# Side-chain replacements in a minibinder against a Streptomyces MarR regulator

The binder covers a surface of a Streptomyces MarR family transcriptional regulator where two helices and a strand form a largely nonpolar patch, bordered by a glutamate and a loop. The binder itself is a helical miniprotein of 92 residues. All structures and outcomes here are computed predictions, with no measured affinity behind them.

Target sequence: MNRITPRQWAILEALRDHLAECGVGLTVRELGERVGLASSSSASHRLHRLEAARLLTRSGREWTTVTLTGAAVKLLAHRPLVGSRRVV

Starting binder: MSEEERAELLKEIKESLRELAKRRKENHKMFKEAGLLKEKHFENFEFHEKIMKKVEKTETLEELLEVLEKAREEKPETAPFFMGALRELRSQ

Structure prediction before any mutation:
């Protein structure tokens, strides 16, 4: 995966926040609502693409069992800014 | 529900909560080392650990459910942790 899209960043950030606070992933529906996706199938497709890119893993079948990989954590920690300036 | 079924359900809920707590600890450590946590994440992590200690002490399904309901009332933003365990049970 050569570039992370804005939607993919939003998904990674929503999962980071929920995993950090609650220790579980979001359902497909909850994720779609948080990141502004109109359908569960669109949210599911994006989750599968991130998993295929090895940014997500699951311990079970449901997406609530998801975790971020070390690669995803590094991306979040060193996120490049595009179209915005970091002020602080 | 029979006494045997209630005891098995209690065991299954506890096992599910333990697995979720293990994953939460691993995620928390990873995000902490990367500098990705806010103060609320530390506070909620400590709350979940406190609730897990109470969960481990329960001996009946009624006691377990009461612990979870009181936790939901005390700190509603943390409810998704134990709802995850209940969702896994519902899938059986």
């Amino acid at each position: 995966m050569n570039r992370i899209t804005p939607r993919q960043w939003a998904i990674l950030e929503a999962l980071r926040d929920h995993l950090a606070e609650c220790g579980v992933g979001l359902t497909v529906r909850e994720l779609g609502e948080r990141v502004g996706l109109a359908s569960s199938s669109s949210a599911s497709h994006r989750l599968h693409r991130l998993e295929a890119a090895r940014l997500l893993t699951r311990s079970g079948r449901e997406w609530t069992t998801v975790t971020l990989t070390g690669a995803a954590v590094k991306l979040l920690a060193h996120r490049p800014l595009v179209g915005s300036r970091r002020v602080v | 529900m029979s006494e045997e079924e209630r005891a098995e359900l209690l065991k299954e809920i506890k096992e599910s909560l333990r697995e979720l707590a293990k994953r939460r600890k691993e995620n928390h450590k990873m995000f902490k080392e990367a500098g990705l946590l806010k103060e609320k994440h530390f506070e909620n992590f400590e709350f979940h650990e406190k609730i897990m200690k109470k969960v481990e002490k329960t001996e009946t399904l009624e006691e377990l459910l009461e612990v979870l309901e009181k936790a939901r009332e005390e700190k509603p933003e943390t409810a998704p942790f134990f709802m995850g365990a209940l969702r896994e049970l519902r899938s059986q």

At the start, the binder's first helix sets Phe31 against target Arg16, Leu19, Ala20, Leu68 and Val73. Leu36, in the binder's following loop, lies on target Leu76 and Ala77, while His41, Asn44 and His48 of its second helix gather around target Glu21. Each variant is made from and compared with the baseline, meaning the best design so far. Replacements always refer to the binder.

1. Asn27Ile with Leu37Glu is expected to hurt binding. In the baseline, Asn27 of the first helix rests on target Leu19, and loop residue Leu37 grazes target Ala20. The variant cannot be placed reliably on the target, so its contacts are unknown, and neither the lost amide nor the added charge can be singled out.

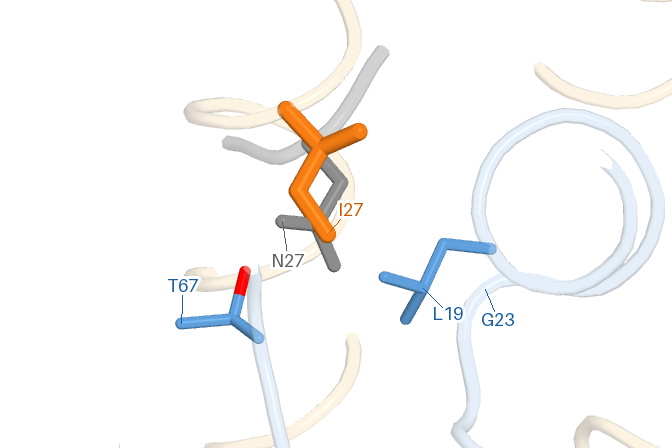
Asn27Ile near target Leu19, Gly23 and Thr67, with the old side chain in gray, the new one in orange and target residues in blue. These views use one predicted model apiece and draw its polar contacts as dashes; the description keeps to bonds found in a majority of the models.

2. With Asn27Thr, Leu36Lys and His41Tyr, the modelled interaction gets much weaker. The original side chains meet target Leu19, Leu76 and Ala77, and Ala20 and Glu21, respectively, and no dependable arrangement emerges for their replacements. A charged lysine seems poorly suited to the nonpolar surface under position 36, though any of the three changes could contribute.

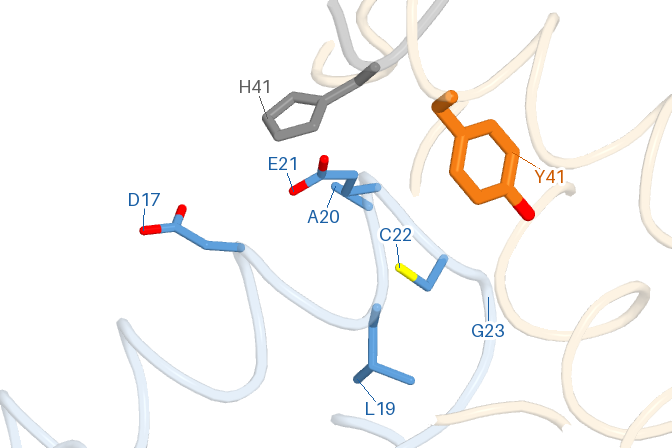
His41Tyr beside target Asp17 and the stretch from Leu19 to Gly23.

3. Leu36Phe alone is expected to give a much stronger binder. The phenylalanine keeps the leucine's contacts with target Leu76 and Ala77 and also reaches Arg16 and Val73, both of which touch binder Phe31. The larger ring probably fills out a continuous nonpolar contact across the two target helices. Elsewhere, binder Arg23 settles against target Ser59 and binder Asn44 gains a hydrogen bond to the backbone of target Glu21, while the first helix gives up some packing on target Leu19, Cys22 and Val24. This variant becomes the baseline.

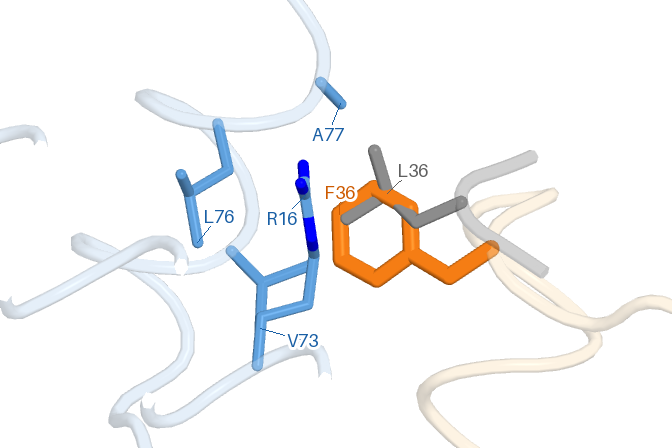
Leu36Phe with target Arg16, Val73, Leu76 and Ala77.

4. Phe31Tyr, Leu37Ile and His41Tyr together are expected to hurt badly. They add a hydroxyl to the ring seated on the nonpolar patch, alter the branching of a side chain near target Ala20, and enlarge the ring lying on target Ala20 and Glu21. Crowding is plausible, but there is no trustworthy model of the complex in which to check it.

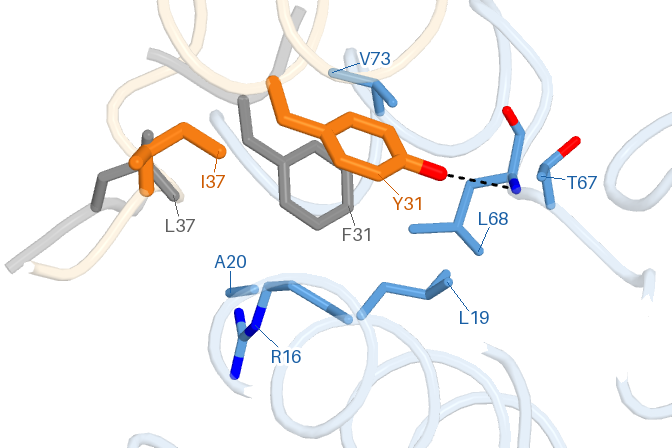
Phe31Tyr and Leu37Ile with target Arg16, Leu19, Ala20, Leu68 and Val73.

5. The variant carrying Arg24Leu, Phe81Glu and Glu88Leu is expected to be a much weaker binder. Leu24 only brushes target Gly23, where the arginine had packed, and Leu88 loses the glutamate's contact with target Glu62. In the fourth helix, Glu81 brings a charge near target Gly23 and Val24 without finding a salt bridge. Lost packing and an unpaired charge may both count, despite a new hydrogen bond from binder Asn27 to target Thr67.

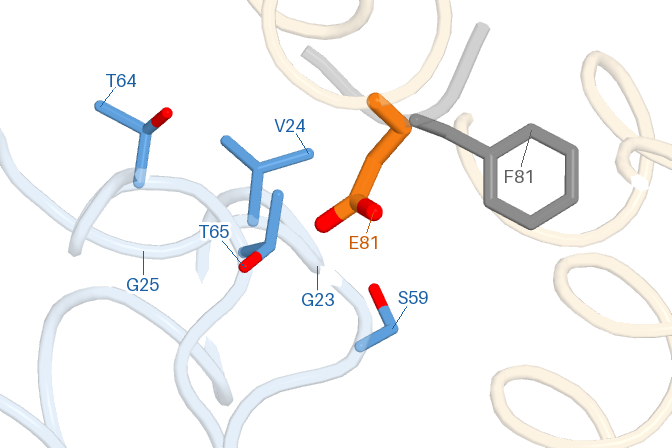
Phe81Glu near target Gly23, Val24, Ser59, Thr64 and Thr65, with the old binder superimposed on the new pose.

6. Leu20Asp, Ala34Phe and Phe81Trp make the modelled interaction much weaker. Each looks productive locally: Asp20 hydrogen-bonds to target Ser59, Phe34 lies against target Val73, Lys74 and Ala77, and Trp81 bonds to the backbone of target Gly23. However, the binder shifts, and its Arg24, Asn44 and His48 lose their respective contacts with target Gly23, the Glu21 backbone and Cys22. The new contacts may come at the price of a better overall fit.

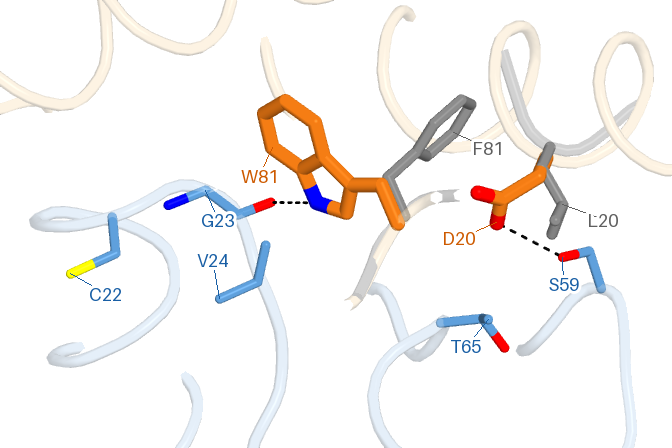
Phe81Trp and Leu20Asp near target Gly23, Val24 and Ser59, with the old binder overlaid on the new pose.

7. Combining Phe36Leu, Glu43Lys and Ser91Glu is expected to hurt a great deal. Back as leucine, position 36 still meets target Arg16, Leu76 and Ala77 but no longer reaches Val73. Binder positions 43 and 91 make no lasting target contact before or after, so removal of the ring is the likeliest cause, in keeping with variant 3.

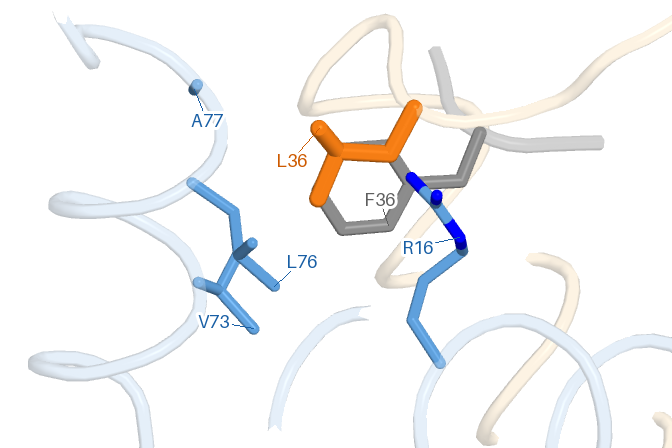
Phe36Leu with target Arg16, Val73, Leu76 and Ala77.

8. His41Ile by itself is expected to yield a far weaker binder. The histidine lies against target Ala20 and Glu21, and with isoleucine the binder has no reliable placement. A flat, polar ring presumably suits this boundary between a small nonpolar residue and an acid better than a branched hydrocarbon does.

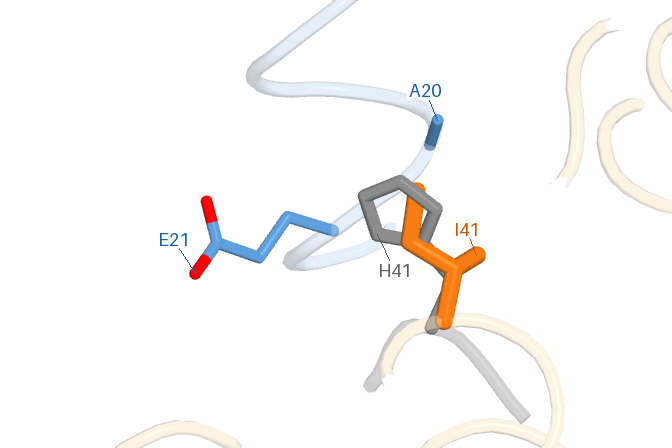
His41Ile beside target Ala20 and Glu21.

9. With Leu37Tyr, Phe81Leu and Ser91Ala, the modelled interaction gets weaker. Tyr37 sits more fully on target Ala20 than the leucine did, Leu81 skims target Cys22 to Val24 as the phenylalanine did, and position 91 stays off the interface. Binder Arg24 even regains contact with target Cys22, so the contacts do not account for the decline.

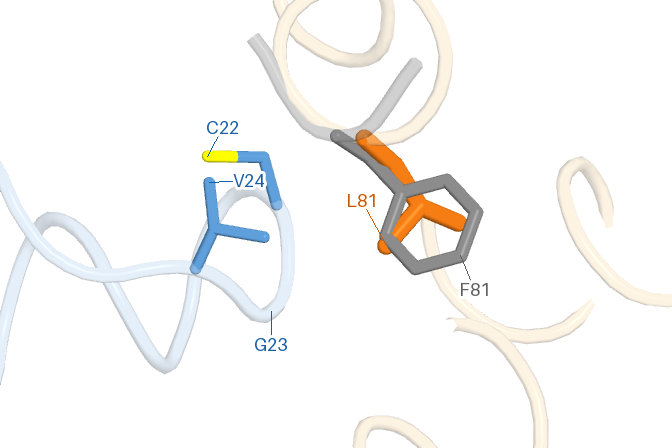
Phe81Leu near target Cys22, Gly23 and Val24.

10. Phe36Asp paired with Asn44Arg is expected to hurt severely. Both form salt bridges, Asp36 with target Arg16 and Arg44 with target Glu21. Yet position 36 loses target Val73, position 44 loses its hydrogen bond to the target backbone, and the binder shifts, taking its His41 off target Ala20. Charge pairs, which must compete with water, seem a poor exchange for the aromatic packing and the earlier fit.

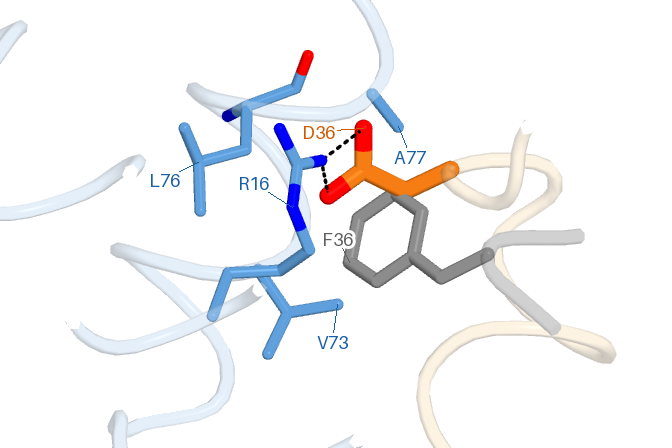
Phe36Asp with target Arg16, Val73, Leu76 and Ala77.

11. Ala85Ser paired with Ser91Glu is expected to help. Both sit in the fourth helix, and neither has a persistent contact with the target in either form. An indirect effect through the binder's fold or surface charge is possible, but the interface offers no explanation. Both replacements join Phe36 in the baseline.

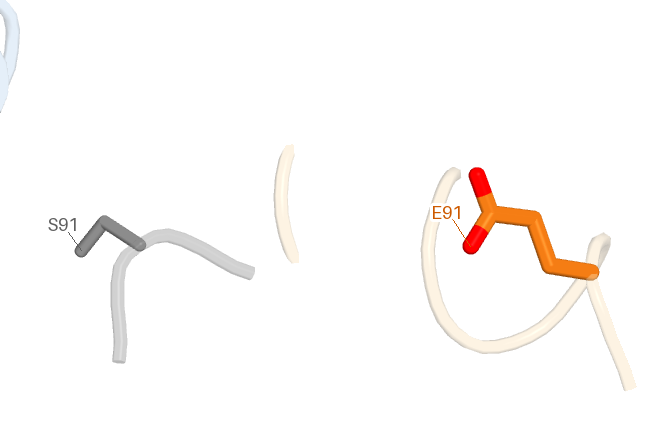
Ser91Glu, with the old binder laid over the new pose and no target residue near enough to draw.

12. Lys25Gln leaves the modelled interaction about the same. This first-helix position does not engage the target with either long polar side chain. A hydrogen bond that the baseline makes from binder Arg23 to target Thr67 disappears, which suggests that it matters little. The baseline keeps Lys25.

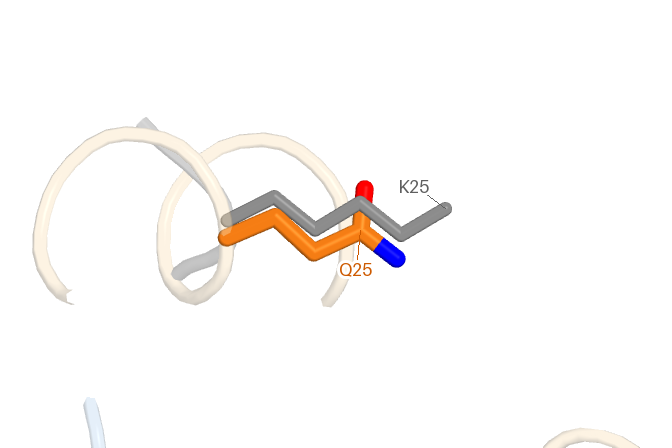
Lys25Gln, with no target residue close enough to show.

13. Arg24His, Lys38Phe and Glu77Ile are expected to produce a much weaker binder. His24 keeps the contact with target Gly23, Phe38 stays off the target as the lysine did, and Ile77 presses on target Glu21 and Cys22, which the glutamate only grazed. Binder Lys40 gains a salt bridge to target Glu21, while binder Pro80 leaves target Cys22. These mixed changes give no clear cause, though replacing charged side chains with greasy ones might unsettle the binder itself.

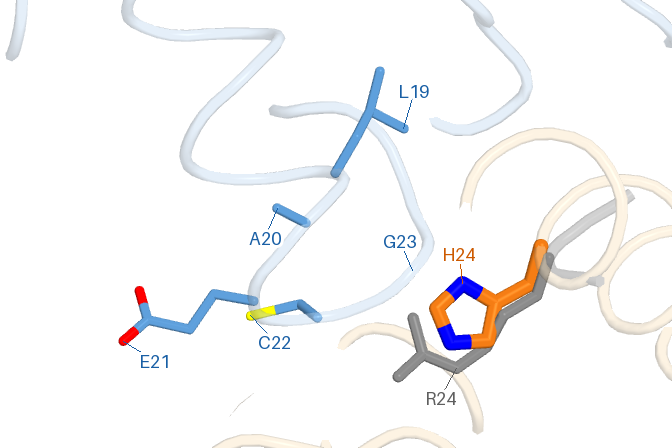
Arg24His along the target stretch from Leu19 to Gly23.

14. Under Phe36Leu and His41Asn, the modelled interaction gets far weaker. This time the leucine holds target Val73 but misses Arg16, again covering less than the ring. Asn41 trades the histidine's packing for hydrogen bonds to target Asp17 and Glu21, and binder Asn44 loses its bond to that glutamate's backbone. Reduced packing at either replaced position could be responsible.

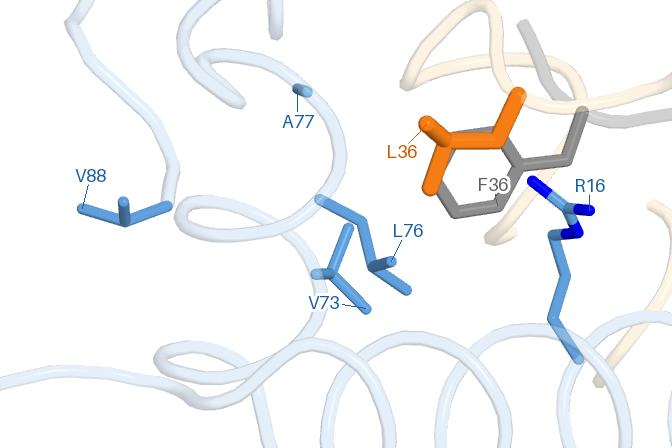
Phe36Leu with target Arg16, Val73, Leu76, Ala77 and Val88.

15. The variant with Leu20Gln, Ala21Phe and Phe47Tyr is expected to be a stronger binder. Gln20 makes the same glancing contact with target Val24 as the leucine, while binder positions 21 and 47, in the first and second helices, remain off the interface. The contacts do not explain the gain, and no single replacement can be credited. All three are carried into the baseline.

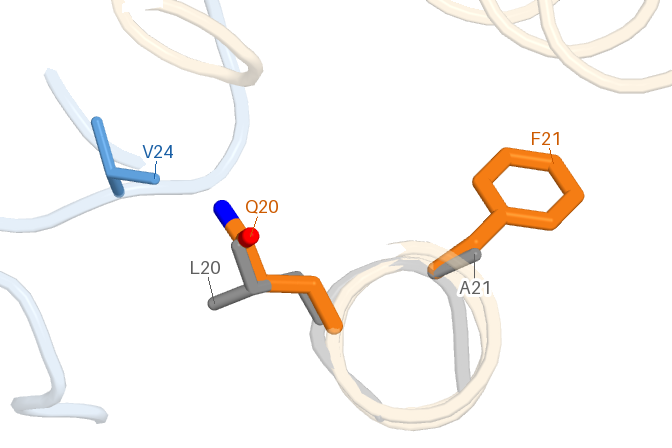
Leu20Gln and Ala21Phe with target Val24.

16. Arg24Tyr, Thr78Glu and Phe81Tyr are expected to hurt considerably. Tyr24 retains the arginine's contacts with target Cys22 and Gly23 and adds a hydrogen bond to the backbone of target Glu21, while Tyr81 sits more firmly on target Val24. Charge may explain what packing does not: the binder loses an arginine near target Glu21 and places its own Glu78 at the edge of that acid.

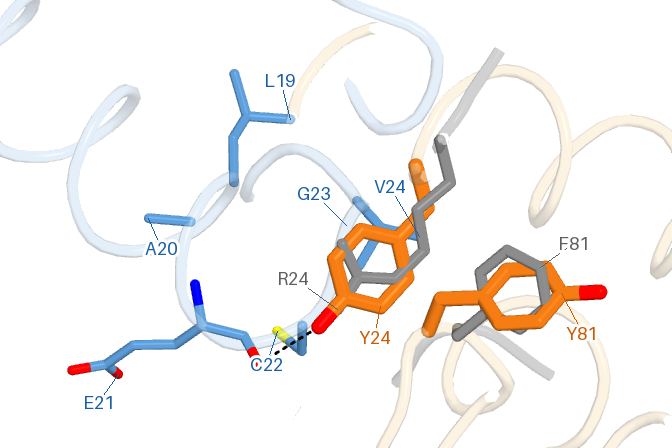
Arg24Tyr and Phe81Tyr along the target stretch from Leu19 to Val24.

17. Phe31Tyr on its own makes the modelled interaction much weaker. The ring stays on target Leu19, Ala20, Leu68 and Val73 but loses Arg16, and binder His48 comes away from target Cys22. The hydroxyl finds no hydrogen-bond partner on the target, so it probably costs desolvation or space in this nonpolar site. The same replacement may have contributed to the outcome of variant 4.

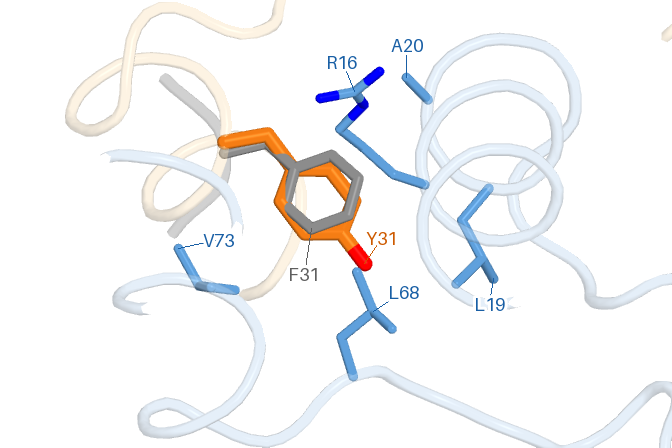
Phe31Tyr with target Arg16, Leu19, Ala20, Leu68 and Val73.

The best design overall is variant 15, which carries Leu20Gln, Ala21Phe, Leu36Phe, Phe47Tyr, Ala85Ser and Ser91Glu. Its interface is predicted with confidence, and it is expected to be a much stronger binder than the starting design.

Final binder: MSEEERAELLKEIKESLREQFKRRKENHKMFKEAGFLKEKHFENFEYHEKIMKKVEKTETLEELLEVLEKAREEKPETAPFFMGSLRELREQ

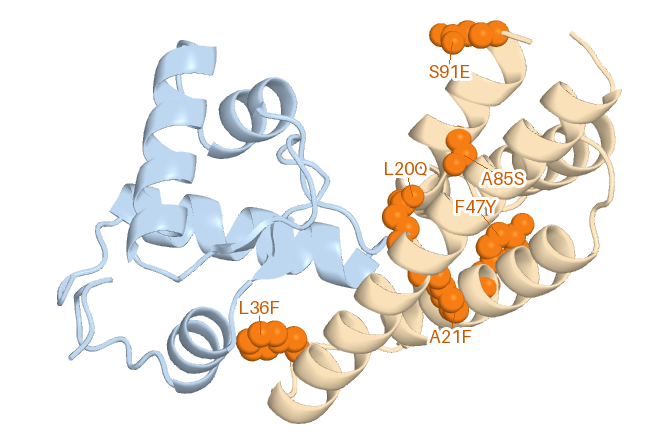
The whole final complex, with the target in pale blue, the binder in pale orange and side chains that differ from the start as orange spheres.

Against this target, the predictions favor phenylalanine at binder positions 31 and 36. The first covers target Leu19, Ala20 and Leu68, the second covers Leu76 and Ala77, and they share Arg16 and Val73, with binder Met30 also on that valine. They also favor histidine at binder position 41, against target Ala20 and Glu21. Around this core, binder Asn44 bonds to the backbone of target Glu21, binder Arg24, His48 and Pro80 surround target Cys22, and binder Arg23 meets target Ser59, although none of these is tested alone.

The clearest things to avoid are a ring hydroxyl at 31, isoleucine at 41 and leucine in place of the ring at 36. Charges at 36, other side chains at 41, and replacements at 24, 37 or 81 also fare poorly, but are seen only in combinations. Positions away from the interface leave some room for predicted gains, whereas extra hydrogen bonds or salt bridges do not rescue variants that thin the core packing or shift the binder from its seat.